Side-chain requirements for a nanobody against a COQ10 START domain protein

The site examined on this coenzyme Q-binding protein COQ10 START domain-containing protein posed a problem of mixed chemistry. Its loops, strands and helical surface placed aromatic and aliphatic side chains among acidic and basic ones. A binder to such a surface has to cover nonpolar groups without stripping water from charges that it cannot pair.

The target sequence was: MAGHTDNHIVIDAPLDLVWEMTNDVPNWPALFSEYASAEVLERDGDTVTFRLTMHPDEDGQVWSWVSKRTPDRDSRTVRAERVETGPFEFMHIFWEYTGEPGGGVRMRWVQDFHMKPAAPVDDEQMTAHLNRNTAVQMALIKDKVEAAAHAVTG

The starting nanobody sequence was: DVQLVESGGGLVQAGGSLRLSCAASGFGSNTFLAYWGRQAPGKGREWVSGIFVDSGTTYYADSVKGRFTISRDNAKNTLYLQMNNLKPEDTALYYCARWNEYSSGNTYWGQGTQVTVSS

Co-folded model of the target and the binder:
């Protein structure tokens, strides 16, 4: 069975702001702690192909890979996948944005994946890691978007 | 460049103990997993034990569970493997490695330290 995660967070900000900030790929380094750059390589209709590059480690080692994503504003969803799959046989991502009663936006982040046999971790171990990392990243996104919402109103 | 240097191997009688060390230039922000692997003569590489850098969660191959303990010292940037109740089957070249989910399958390996367990 493939690995699967399903995480969410509620962001106290207008839907338009949440959508725009989280889908603005070139500015993802300001939103995600992990990325040094996010470079759009191609746009084909609504589909964006882009290169993500990590911050260099202490030895100057840099990792990057290509992904593609297709936002759909009308359904308030995003579907994405790694094009350069690395240690995954596949990595598929689904985001969903839902307005909350009383305000705020529920942002849902689903990952479906399978590890290559050569990887040093299996799907269960990777699921545990992704759940931990995704929770951290979603909390950071929440903080950044809410700060931006307050700056706009202030 | 990453430098992984293993030490602490040697010859030991069955039932004995050894502690392996791996000095690394960095288990930096991009290291997800630090781990030990081993390779016996004429066999493929086998993973032994790993530790997730962010949580400290450990895991072990079934063949070593209960006998080996992985740990790390963040201040010294050193990974350890305490090996107790050693068996002749544990004889191998032991090496440390680091890995992350962003790599295209590359794993950084040290040169290794030999462990030989006599019956």
């Amino acid at each position: 069975m493939a690995g699967h995660t399903d995480n969410h967070i509620v962001i106290d900000a207008p839907l338009d702001l949440v959508w725009e900030m989280t889908n603005d790929v070139p500015n993802w380094p300001a939103l995600f702690s992990e990325y040094a750059s996010a470079e759009v390589l191609e746009r084909d209709g609504d589909t964006v192909t882009f290169r993500l590059t990590m911050h260099p480690d202490e030895d100057g080692q840099v990792w990057s890979w290509v992904s593609k994503r297709t936002p759909d504003r009308d359904s308030r969803t995003v579907r994405a996948e790694r094009v350069e799959t690395g240690p995954f046989e596949f990595m598929h991502i689904f985001w969903e944005y839902t307005g909350e009663p009383g305000g705020g936006v529920r942002m849902r982040w689903v990952q479906d994946f399978h590890m290559k046999p050569a990887a040093p971790v299996d799907d269960e171990q990777m699921t545990a890691h992704l759940n931990r990392n995704t929770a951290v990243q979603m909390a950071l996104i929440k903080d950044k978007v809410e700060a931006a919402a307050h700056a706009v109103t202030g | 460049d990453v430098q992984l240097v293993e030490s602490g191997g040697g010859l030991v009688q069955a039932g004995g103990s050894l502690r392996l060390s791996c000095a690394a230039s960095g288990f930096g922000s991009n290291t997800f997993l630090a781990y030990w692997g081993r390779q016996a003569p004429g066999k493929g590489r086998e993973w032994v034990s790993g530790i997730f850098v962010d949580s400290g969660t450990t895991y072990y191959a079934d063949s070593v569970k209960g006998r080996f303990t992985i740990s790390r010292d963040n201040a010294k940037n050193t990974l350890y493997l305490q090996m107790n109740n050693l068996k002749p089957e544990d004889t191998a070249l032991y090496y440390c490695a680091r890995w992350n989910e962003y790599s295209s399958g590359n794993t950084y390996w040290g040169q290794g330290t030999q462990v030989t367990v006599s019956s």

Residues were numbered sequentially along each chain, not by an antibody scheme. Every structure and every effect on binding described here was computed, and none was measured. Each design carried one mutation and was compared with the parent, meaning the best design up to that point.

1. The first design carried Y35→N in CDR1 of the binder, where the tyrosine had rested against target P120. Predicted binding was greatly reduced. No reliable pose was obtained, so the contacts of the asparagine could not be assigned. Aromatic rings stack well on proline, and a small polar amide probably could not replace that surface.

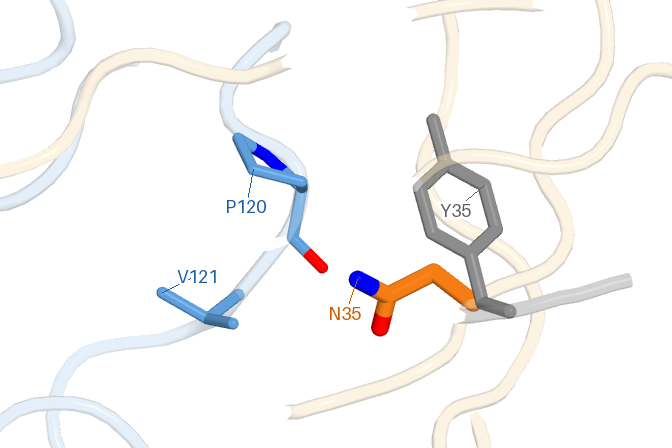
The Y35→N mutation near target P120 and V121, with the old side chain in gray, the new one in orange and target residues in blue. In every panel, a dashed line is a polar contact in that particular model; the discussion ignores those that don't recur across predictions.

2. In CDR3, binder N100 lay against target W63, and N100→D exchanged its amide for a carboxylate of similar size. The mutation was predicted to diminish binding, and the complex could not be modelled with confidence. Since the shape hardly changed, charge was the likely cause, perhaps because an anion was poorly suited to lying against a tryptophan in an already acidic loop.

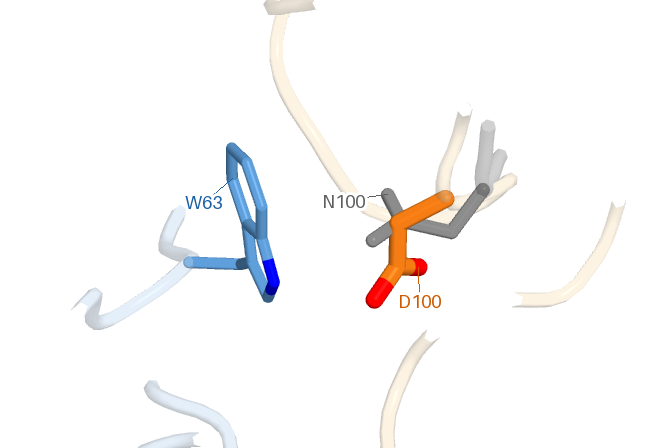
The N100→D mutation beside target W63.

3. F52→L replaced a CDR2 ring that had touched target V121 and Q125. Predicted binding was reduced, and the placement of the nanobody became uncertain. Leucine kept the position hydrophobic, which suggested that the reach or flat face of phenylalanine mattered as well.

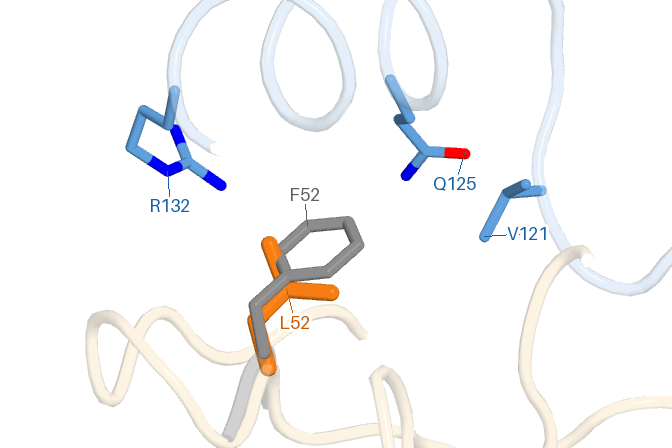
The F52→L mutation with target V121, Q125 and R132.

4. Binder D54, also in CDR2, formed a salt bridge with target R132 before the mutation D54→Y. A large reduction in predicted binding followed. The model gave no dependable arrangement for this design, but a neutral ring could not have kept the ion pair, and its bulk may have been hard to accommodate beside the arginine.

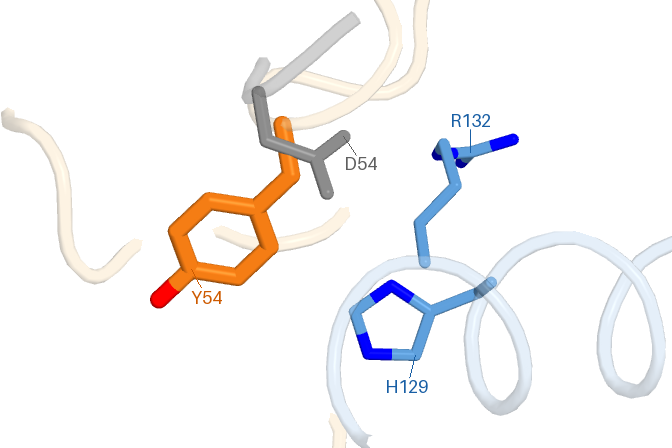
The D54→Y variant laid onto the parent's pose, with target H129 and R132.

5. F32→G removed the CDR1 side chain that had lain against target M126 and H129. This was predicted to diminish binding severely, and no trustworthy pose emerged. Glycine presumably left this part of the helical surface uncovered, and it may also have made the binder's loop more flexible.

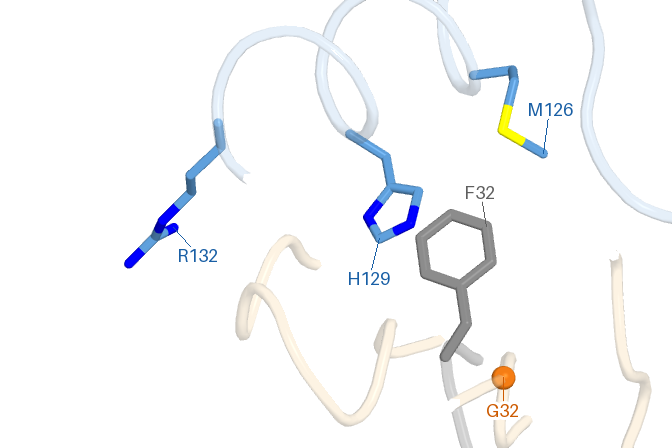
The F32→G mutation with target M126, H129 and R132.

6. With Y35→D, an acid took the place of the binder tyrosine that contacted target P120. Predicted binding fell far below that of the parent, which was still the starting design. The new contacts were too uncertain to describe. Because neutral asparagine had also fared badly here, loss of the ring was a simpler explanation than the added charge.

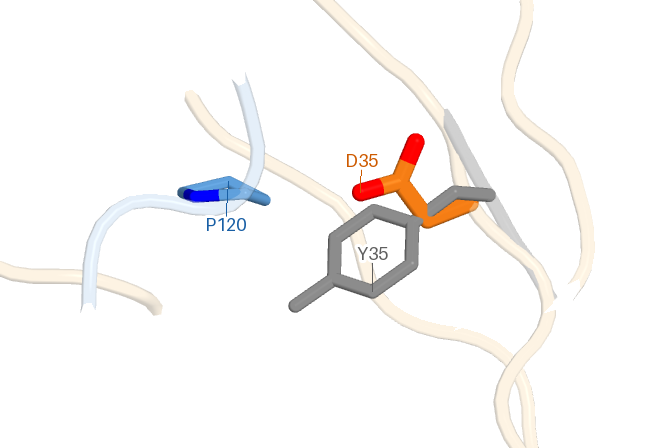
The Y35→D variant superimposed on the parent's pose, beside target P120.

7. S104→D altered a CDR3 serine that only grazed target G86. Predicted binding was improved, and this design became the parent. The aspartate made the same marginal contact, so the contacts alone did not explain the gain. A longer-range attraction to basic groups on the target was one possibility.

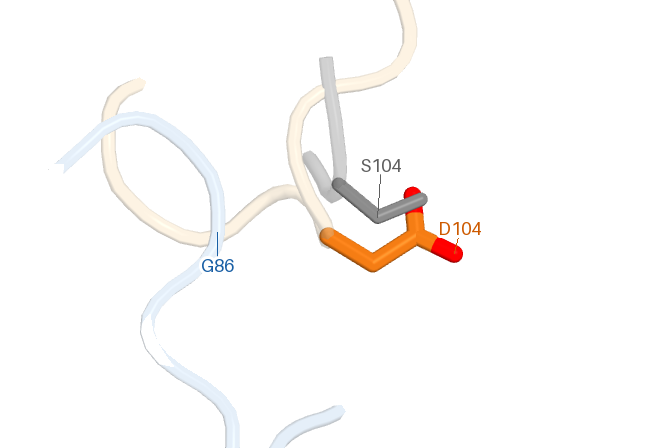
The S104→D mutation next to target G86.

8. On the new parent, N100→Y put an aromatic ring where the binder's asparagine had met target W63. The change was predicted to diminish binding. Tyrosine still lay against W63, but binder N30 lost its contact with that residue, binder S25 its hydrogen bond to target D59, and binder D54 its salt bridge to target R132. The larger side chain seemed to be accommodated at the expense of the wider interface.

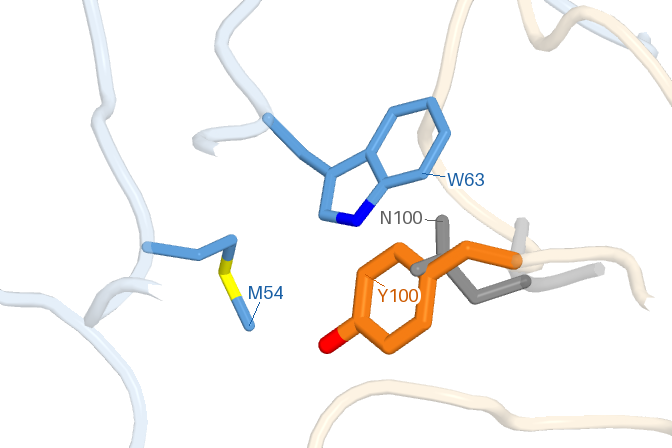
The N100→Y mutation with target M54 and W63.

9. Binder Y59 in CDR2 donated a hydrogen bond to the backbone of target P120 and leaned on target V121 and Q125. After Y59→T, predicted binding was essentially unchanged, and the parent was retained. Threonine made only a glancing contact with Q125, which implied that the tyrosine's interactions brought little net benefit.

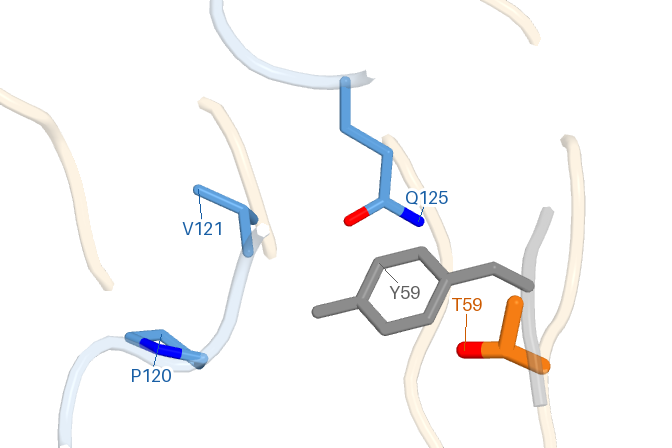
The Y59→T mutation with target P120, V121 and Q125.

10. Y59→F removed only the hydroxyl that had bonded to the target P120 backbone, leaving the ring that had touched V121 and Q125. Predicted binding was reduced. Phenylalanine merely brushed P120 and Q125. The missing hydrogen bond could not be the whole reason, since threonine lacked it too. A large ring may have suited this position only when a polar group anchored it.

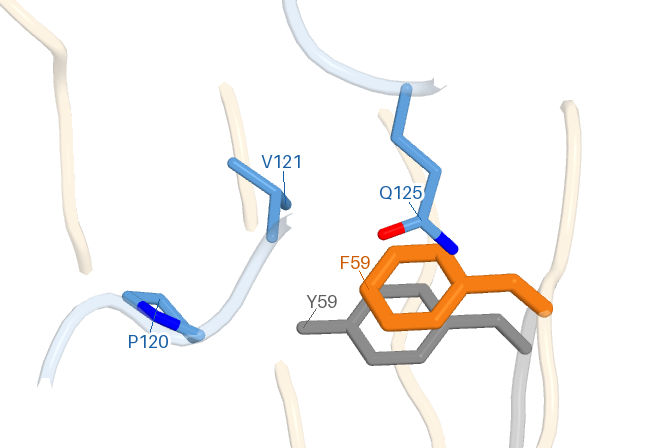
The Y59→F mutation near target P120, V121 and Q125.

11. S103→R introduced a long cationic side chain into CDR3, where serine had sat against target W63. This design showed reduced predicted binding. Arginine kept the W63 contact but found no charged partner, while binder E101 came away from target F88. The added bulk probably disturbed the neighbouring part of the loop.

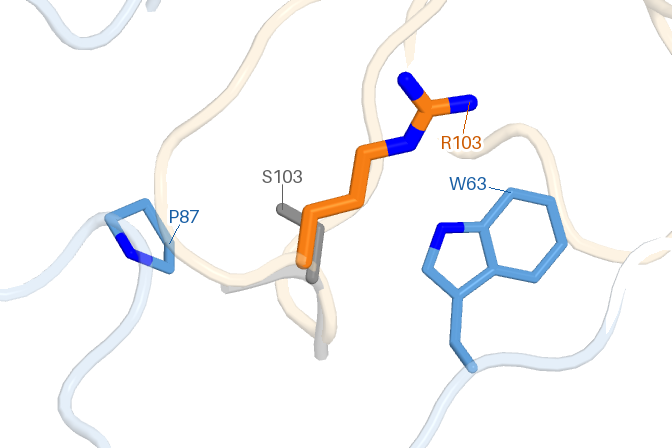
The S103→R mutation with target W63 and P87.

12. E101→D shortened a CDR3 residue that touched target F88 and M126, hydrogen-bonded to target H129, and bonded through its backbone to target R82. The mutation was predicted to boost binding and was carried forward with S104→D. Aspartate kept these contacts except the bond to H129. Binder Y102 gained a backbone hydrogen bond to R82, and binder N106 settled against target W63. In exchange, binder S25 and Y102 lost their hydrogen bonds to target D59 and E34, respectively, and binder N100 left W63. The benefit may have come from a better seating of the loop as a whole.

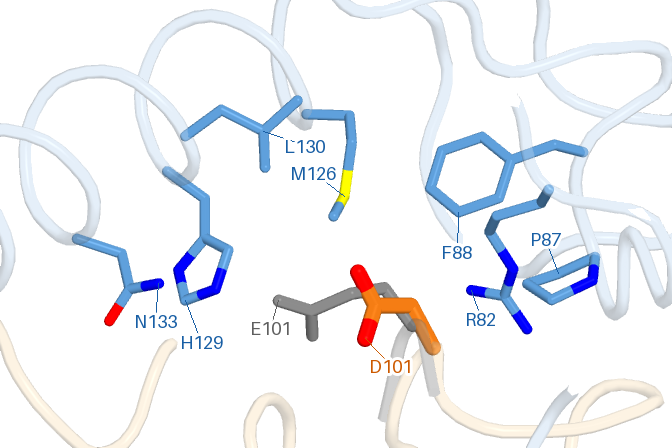
The E101→D mutation among target residues including R82, F88, M126 and H129.

13. G28→Q added a side chain to a CDR1 position that had scarcely reached target E58. Predicted binding was reduced. Glutamine made fuller contact with E58, yet binder N30 parted from target W63 and binder L33 from target V121. Glycine may have permitted a backbone shape that kept those neighbours in place.

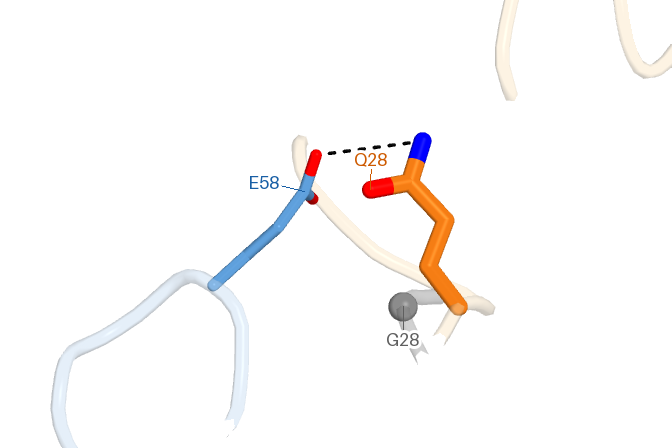
The G28→Q mutation beside target E58.

14. S103→R was made again, now in the parent carrying D101, where the serine lightly touched target W63, R82, G86 and P87. It was predicted to diminish binding greatly. Arginine formed a salt bridge with target E34, lay against target M54 and W65, and made a backbone hydrogen bond to R82, but the nanobody shifted. Binder F32, R98 and N100 gained contacts with target M126, D59 and D57, respectively. Meanwhile, binder N30 lost its hold on the target H55 backbone and W63, and binder F52 separated from target H129. The displacement apparently cost more than the new interactions returned.

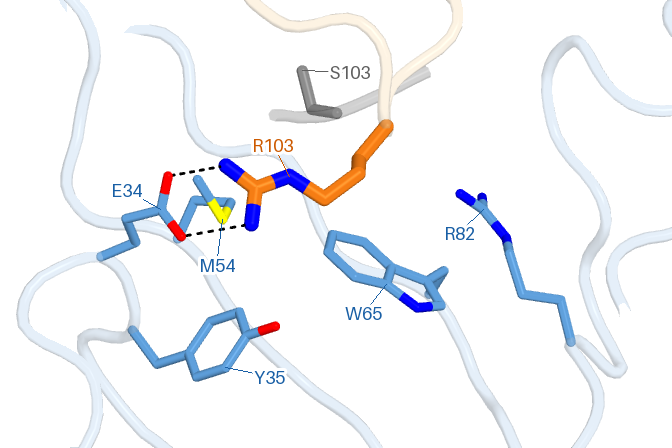
The S103→R mutation with the parent laid onto the new pose, showing target E34, Y35, M54, W65 and R82.

15. F32→I substituted a branched aliphatic side chain for the CDR1 ring, which in this parent rested on target H129. Predicted binding was improved, and the mutation passed into the parent. Isoleucine contacted the same histidine, so no new interaction accounted for the gain. Taken with the glycine result, this suggested that the position needed nonpolar bulk but not aromaticity.

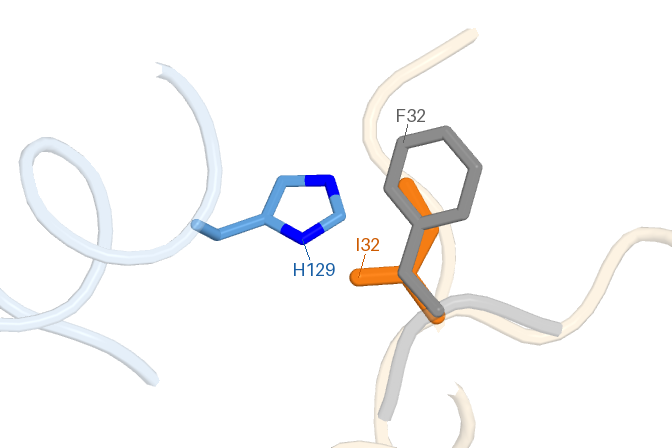
The F32→I mutation against target H129.

16. T57→S removed a methyl group from a CDR2 residue at the fringe of target R132. Predicted binding stayed about the same, and the mutation was not kept. Serine was equally peripheral, which probably explained the tolerance. Binder V2 gained a contact with target D59, and binder R98 a salt bridge to it, without evident benefit.

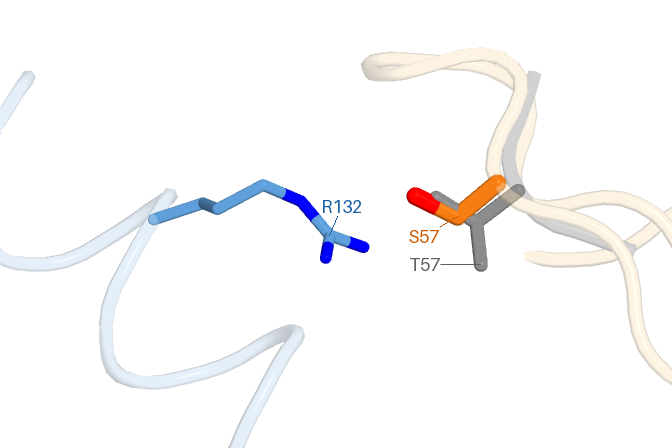
The T57→S mutation near target R132.

17. F52→Y added a hydroxyl to the CDR2 ring that now lay against target V121, Q125 and H129. Predicted binding was sharply reduced. Of those partners, tyrosine retained only Q125. Binder L33 also lost contact with V121, binder S55 its hydrogen bond to target R132, and binder D104 its contact with target G86. The site probably had no room for a polar tip on the ring, consistent with the close fit implied by leucine.

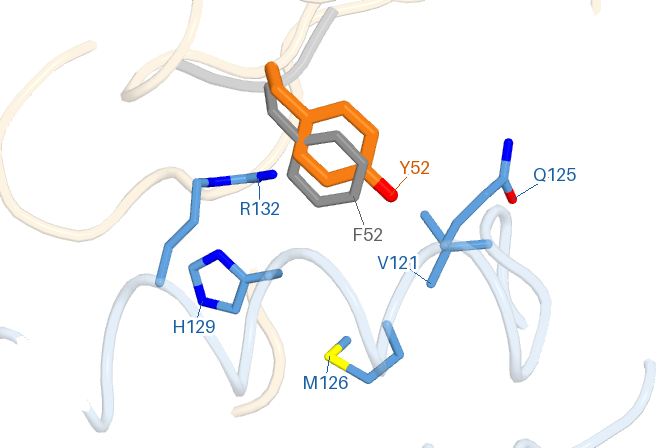
The F52→Y mutation with target V121, Q125, M126, H129 and R132.

18. D101→Q placed a longer, neutral side chain where the binder's aspartate touched target F88 and M126 and bonded through its backbone to target R82. There was no appreciable change in predicted binding, and the parent stood. Glutamine preserved those contacts, while binder V2 reached target D59 and binder S29 and N30 gained backbone hydrogen bonds to target D57. A negative charge therefore seemed unnecessary here. Since glutamine is about as long as glutamate, shortening alone could not explain the earlier gain either.

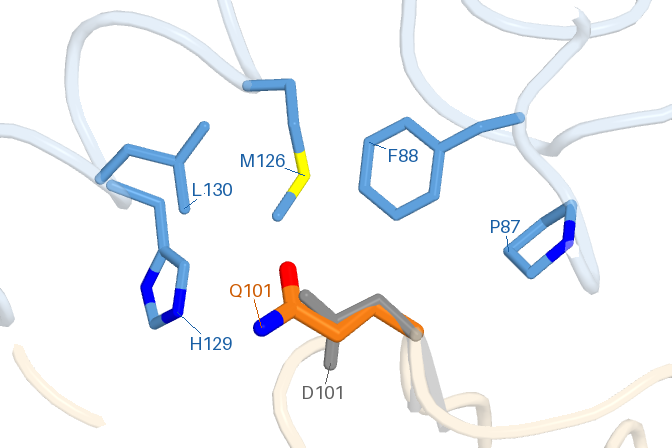
The D101→Q mutation with target P87, F88, M126, H129 and L130.

The best design overall combined S104→D, E101→D and F32→I. Its predicted binding was greatly improved over the start, although its interface was modelled with only moderate confidence.

Its sequence was: DVQLVESGGGLVQAGGSLRLSCAASGFGSNTILAYWGRQAPGKGREWVSGIFVDSGTTYYADSVKGRFTISRDNAKNTLYLQMNNLKPEDTALYYCARWNDYSDGNTYWGQGTQVTVSS

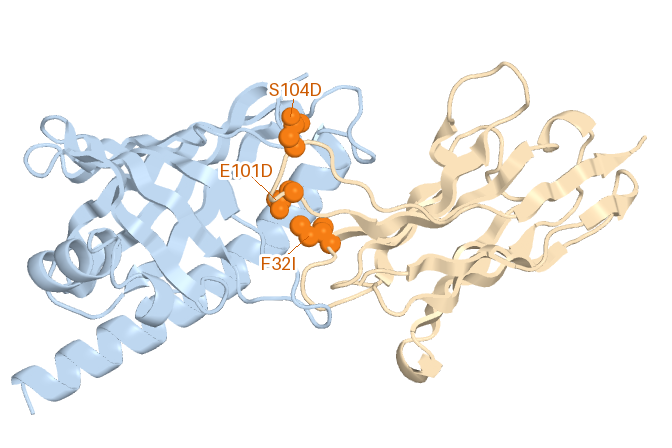
The whole final complex, with the target in pale blue, the binder in pale orange and the side chains changed by F32→I, E101→D and S104→D as orange spheres.

Taken together, the predictions favored a binder that closely covered target P120, V121 and the adjacent helical surface. On the binder, this meant tyrosine at 35 against the proline, phenylalanine at 52, a substantial nonpolar residue at 32, preferably isoleucine, and aspartate at 54 to pair with target R132. Position 59 accepted tyrosine or threonine. In the final model, binder W99 and Y102 covered further nonpolar surface and binder R98 paired with target D57, but these positions were never varied.

In CDR3, the predictions favored asparagine at 100, aspartate or glutamine at 101, serine at 103 and aspartate at 104, which in the final model formed a salt bridge with target K116. They disfavored small polar residues at 35, glycine at 32, leucine or tyrosine at 52, tyrosine at 54, phenylalanine at 59 and aspartate at 100. They also argued against added bulk at 28, 100 and 103, where the larger side chains reached the target but contacts elsewhere in the interface were lost.